The starting design is an antibody Fv against the protein component of ribonuclease P from Bacillales.

Target sequence: MQKSLRLRNRADFSRVYRHGKSFANHQFVVYWFRKKEVEQFRVGISVSKKVGNAVVRNRMRRLVKEIVRHHEADLIQHVDLVFIVRKGALNMPYKELERSILHVLRKASLLSSSRR

Starting design: VH: QVQLQQSDAELVKPGASVKISCKASGYTDTYNEMHWAKQKPEQGLEWIGYIDLIDGDTKYNEKFKGKATLTADKSSSTAYMQLNSLTSEDSAVYFCKRGLSKHWGQGTTLTVSS VL: DIQMTQSPASLSVSVGETVTITCRASENIDDDLAWYQQKQGKSPQLLVYAASALEDGVPSRFSGSGSGTQYSLKINSLQSEDFGSYYCQHEEDSILTFGGGTRLEIK

Residues are numbered sequentially along each chain, without an antibody numbering scheme. All structures and binding outcomes here come from computation rather than experiment.

The Fv sits across a basic surface of helices and strands. Heavy D52 and D55 form salt bridges with target R86, light D32 with target R10, and light E92 with target K49. Heavy I54 rests against target A24, H26 and R86, and heavy L100 against target Y17 and Y31. Each variant is compared with the template, the best design so far.

## Variant 1

Light D93Y, in CDR-L3, leaves predicted binding essentially unchanged. The aspartate lies against target K49, whereas the tyrosine packs on target S48 and I84. Heavy L100 also loses contact with target Y31, so gains and losses may cancel. The template stays.

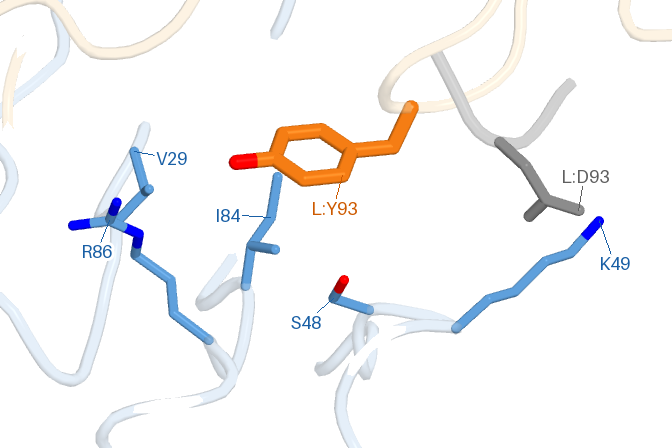
Light D93Y near target S48, K49 and I84, with the old side chain gray, the new one orange and target residues blue. These views use one predicted model apiece and draw its polar contacts as dashes; the text counts only contacts that most of the models share.

## Variant 2

Heavy S101T with light D32M is expected to reduce affinity greatly. In CDR-H3, threonine only grazes the target, as serine does. In CDR-L1, methionine still packs on target R10 but has no charge to sustain the salt bridge, a plausible cause of the drop.

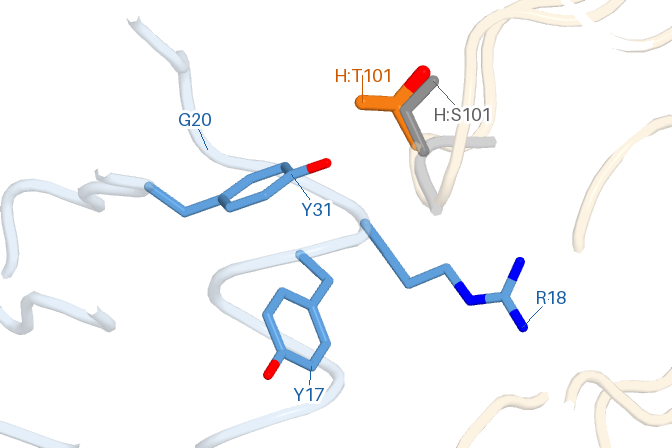
Heavy S101T beside target Y17, R18 and Y31.

## Variant 3

With heavy S101T alone, predicted binding is about the same. Both side chains brush target Y17 and R18, and threonine adds only a faint touch on target Y31. The template stands, and light D32M becomes the likely source of the previous loss.

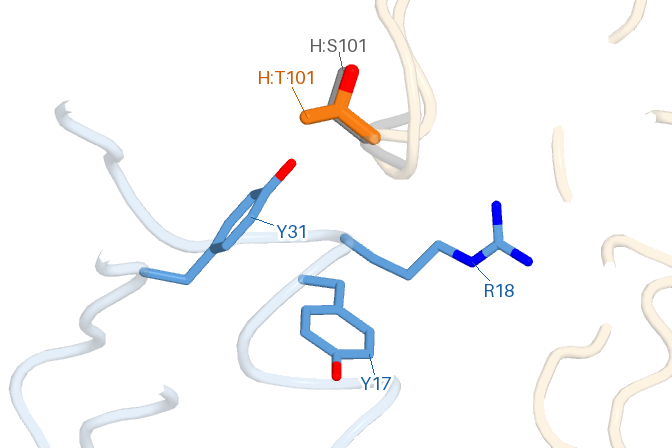
Heavy S101T with target Y17, R18 and Y31.

## Variant 4

Heavy D29F and E33K, both in CDR-H1, are together computed to be highly unfavorable. No reliable pose emerges. In the template, heavy D29 skims target S22 and W32, and heavy E33 has no lasting contact. Removing two acids and adding a lysine may suit this basic target poorly.

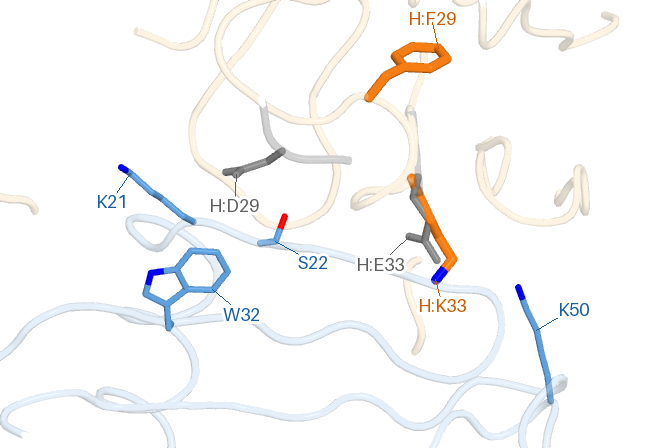
Heavy D29F and E33K laid onto the template's pose, with target K21, S22, W32 and K50.

## Variant 5

Combining heavy K102F with light D93Y and I95L improves predicted binding. In CDR-H3, heavy K102 lies against target H19, while phenylalanine packs on target R18 and hydrogen bonds to it through the backbone. An aromatic ring plausibly suits this arginine-rich helix better than another positive charge.

Light Y93 now hydrogen bonds to target S46 and covers V47 and S48 as well as K49. Light 95 makes no stable contact as either residue. The gain cannot be assigned to one replacement, and all three enter the new template.

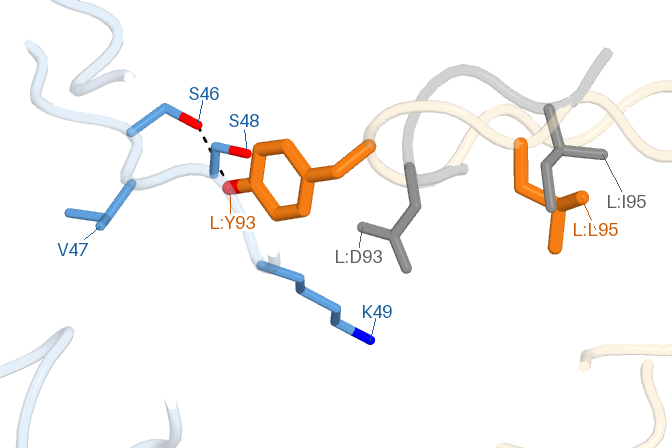
Light D93Y and I95L with target S46, V47, S48 and K49.

## Variant 6

Predicted binding falls sharply with heavy D52N, light E92A and light Y93F. The first two remove salt bridges to target R86 and K49. Phenylalanine lacks the hydroxyl that bonds to target S46 and settles against S48 and I84 as the pose shifts. Losing two charge pairs is a likely explanation, though no replacement is isolated.

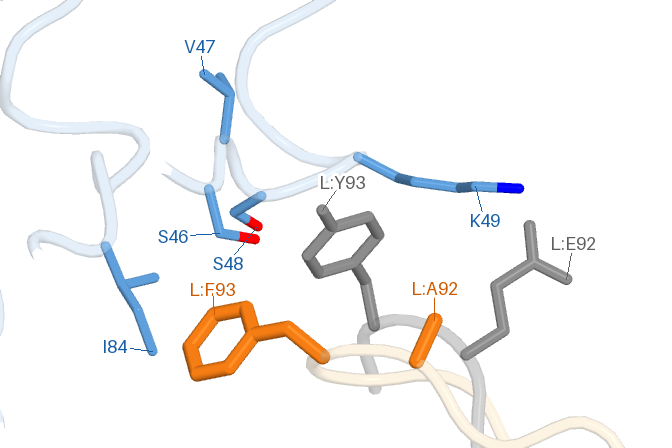
Light Y93F and E92A with target S46 through K49 and I84.

## Variant 7

Heavy I54F with S101T is computed to be neutral. The larger CDR-H2 side chain keeps target A24 and R86 and adds N25. Heavy T101 packs on target R18 in place of serine's backbone hydrogen bond, while heavy H103 and light E55 lose their packing there. Neither replacement is kept.

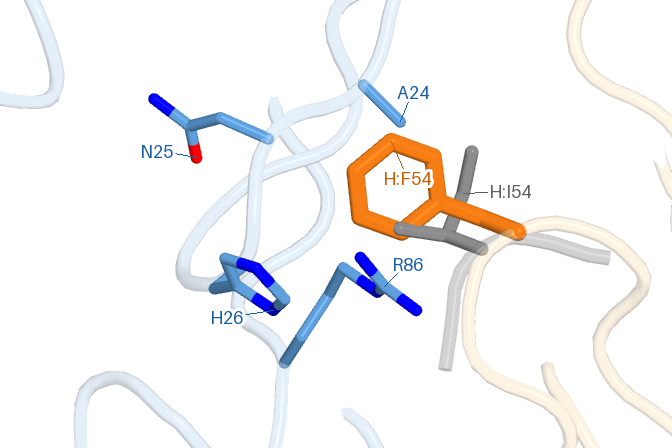
Heavy I54F with target A24, N25, H26 and R86.

## Variant 8

Heavy D57E and light Y93D together leave expected affinity much as it is. In CDR-H2, glutamate preserves the aspartate's salt bridge to target K50. Light 93 gives up its hydrogen bond and wider packing, touching only target K49. The template stays, and the tyrosine seems to contribute less than its contacts suggest.

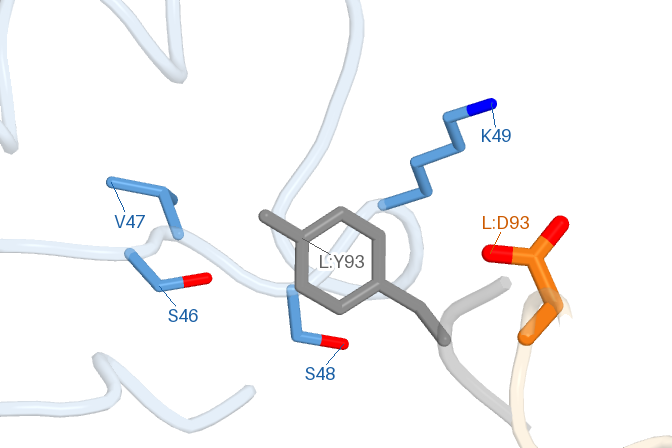
Light Y93D with target S46 through K49.

## Variant 9

Heavy D55E, in CDR-H2, is expected to reduce affinity severely. The salt bridge to target R86 survives, but heavy I54 no longer packs on that arginine. Heavy R98 also loses its hydrogen bond to target S22, and light Y49 its packing on target R15. The extra methylene may disturb the fit, although new polar contacts appear elsewhere and the size of the loss is hard to explain.

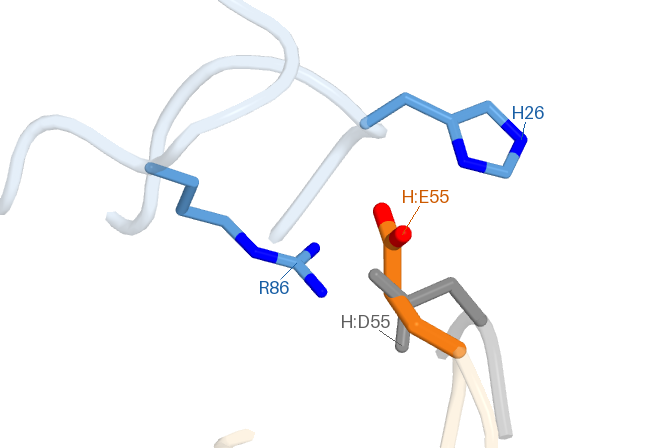
Heavy D55E with target H26 and R86.

## Variant 10

Heavy D55Y paired with light S94N is computed to be strongly unfavorable. Tyrosine packs on target H26 and R86 and hydrogen bonds to the H26 backbone, but the salt bridge is gone, as is the one between heavy D57 and target K50. Light 94 remains peripheral. Both results at heavy 55 suggest that it needs aspartate's short reach as well as its charge.

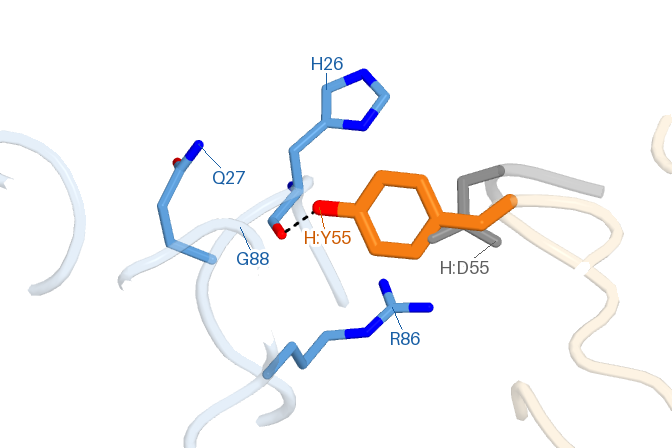
Heavy D55Y with target H26, Q27, R86 and G88.

## Variant 11

On the current template, heavy S101T again makes no appreciable difference to predicted binding. Threonine keeps the backbone hydrogen bond to target R18 and adds packing on target Y17. The extra methyl group appears merely tolerated, and serine stays.

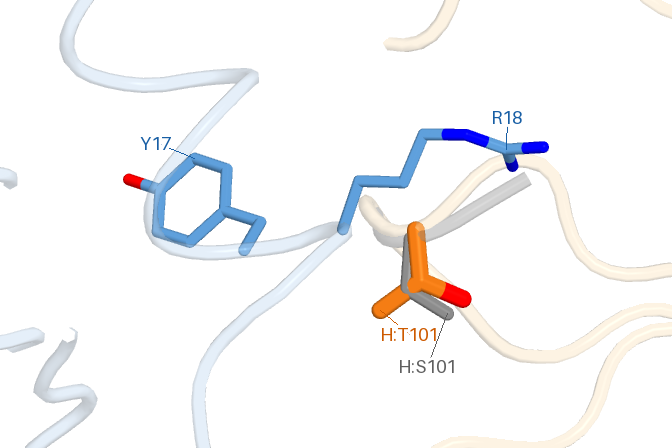
Heavy S101T between target Y17 and R18.

## Variant 12

Heavy D29F by itself is expected to enhance affinity. The aspartate's hydrogen bond to the target S22 backbone disappears, and phenylalanine makes no persistent contact. Nearby, however, heavy Y31 now packs on target S22 and F23, and heavy N32 hydrogen bonds to target Y31. The benefit may therefore come from reseating CDR-H1.

This variant becomes the template. It also points to heavy E33K as the problem in variant 4, although the templates differ.

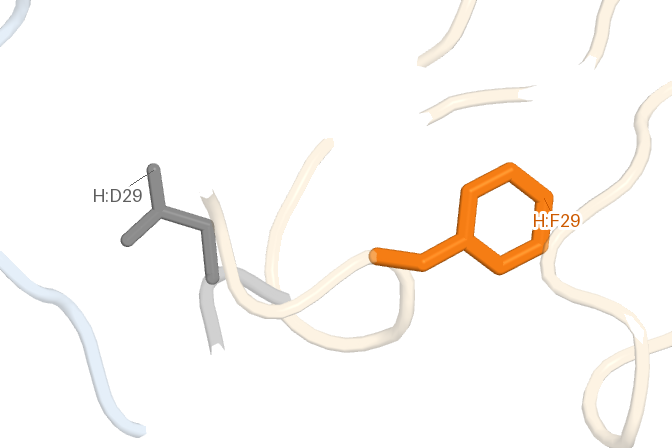
Heavy D29F, with the old binder laid onto the new pose and no target residue close enough to draw.

## Variant 13

Predicted binding is reduced by heavy N32H. Histidine packs on target Y31 but loses asparagine's hydrogen bond to it. Despite some gains elsewhere, heavy S101 and H103 lose contacts with target R18, and heavy F102 with target S14. The bulkier ring may unsettle the neighboring CDR-H3.

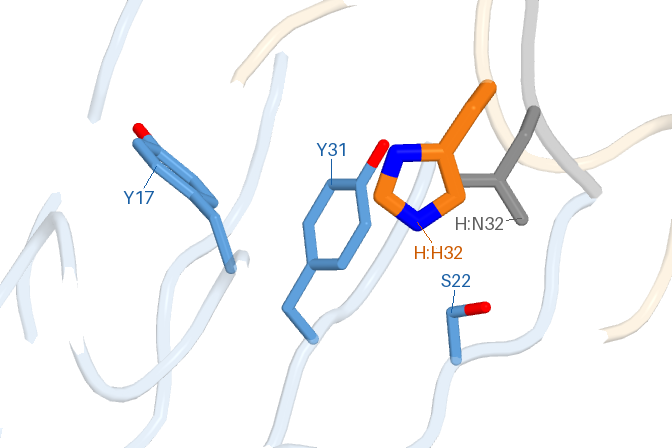
Heavy N32H with target Y17, S22 and Y31.

## Variant 14

Heavy L100F, heavy S101G and light D32K are expected to cut affinity drastically, and the model finds no dependable pose. In the template, these positions engage target Y17 and Y31, R18, and R10, respectively. Phenylalanine could crowd the tyrosines, glycine could loosen the loop, and lysine could repel the arginine. The effects cannot be separated.

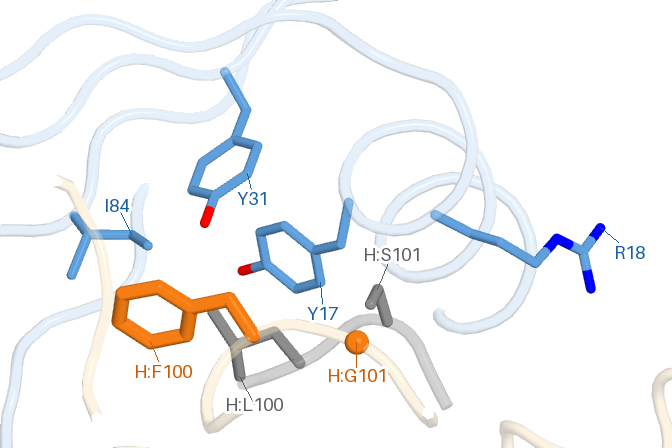
Heavy L100F and S101G with target Y17, R18, Y31 and I84.

## Variant 15

With heavy L100F, light E27F and light A53G, predicted binding is greatly reduced. Again the pose is uncertain. Light E27F removes a salt bridge to target K49, while light A53 has only glancing contact with target A11 and R15. Heavy L100F is shared with the previous variant, which suggests, without proving, that a ring fits poorly there.

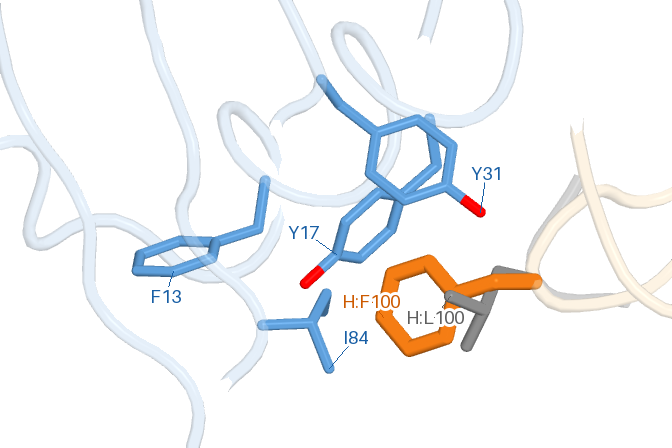
Heavy L100F laid onto the template's pose, with target F13, Y17, Y31 and I84.

## Variant 16

Heavy I54F together with L100I is computed to be favorable. Phenylalanine extends the packing on target A24 and R86 to N25 and H26. Isoleucine keeps leucine's contacts with target Y17 and Y31, perhaps with a better-fitting shape. Since heavy I54F brings no gain in variant 7, the benefit may depend on the isoleucine or on the changed template. Both replacements are kept.

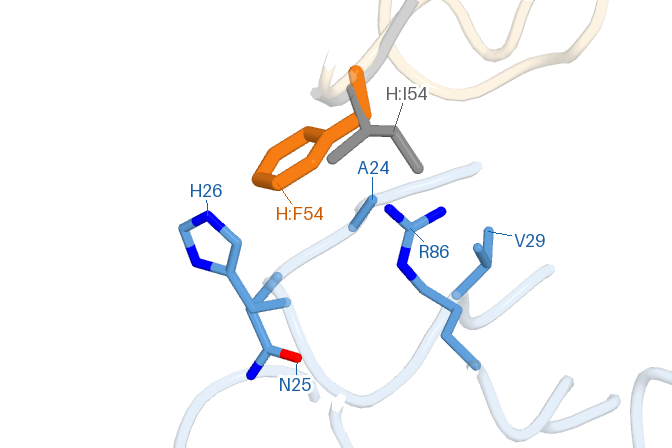
Heavy I54F with target A24, N25, H26, V29 and R86.

## What the target favors

Variant 16 is the best design overall, with a confidently modelled interface and predicted binding far above that of the start. It carries heavy D29F, I54F, L100I and K102F, and light D93Y and I95L.

Final design: VH: QVQLQQSDAELVKPGASVKISCKASGYTFTYNEMHWAKQKPEQGLEWIGYIDLFDGDTKYNEKFKGKATLTADKSSSTAYMQLNSLTSEDSAVYFCKRGISFHWGQGTTLTVSS VL: DIQMTQSPASLSVSVGETVTITCRASENIDDDLAWYQQKQGKSPQLLVYAASALEDGVPSRFSGSGSGTQYSLKINSLQSEDFGSYYCQHEEYSLLTFGGGTRLEIK

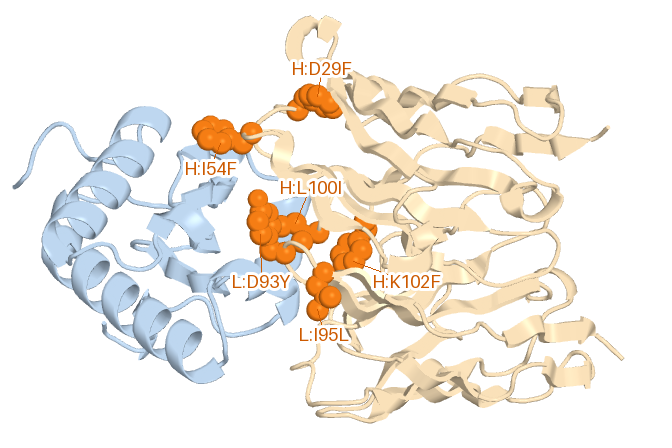
The final complex, with the target pale blue, the binder pale orange and side chains that differ from the start as orange spheres.

The predictions favor acids facing the target's basic residues: heavy D52 and D55 at R86, heavy D57 or E57 at K50, light D32 at R10, and light E92 at K49. Support is firmest for heavy D55 and light D32.

Between these charge pairs, they favor a branched aliphatic residue at heavy 100 against target Y17 and Y31, and a small polar asparagine at heavy 32. Aromatics at heavy 54 and 102 suit target A24 through H26 and target R18, though each arrives with other replacements. Phenylalanine at heavy 29 seems to help indirectly. Heavy 101 accepts serine or threonine, and light 93 aspartate or tyrosine.

The predictions argue against neutralizing or reversing the interface acids, lengthening heavy D55, enlarging heavy N32 and, more tentatively, placing lysine at heavy 33 or phenylalanine at heavy 100.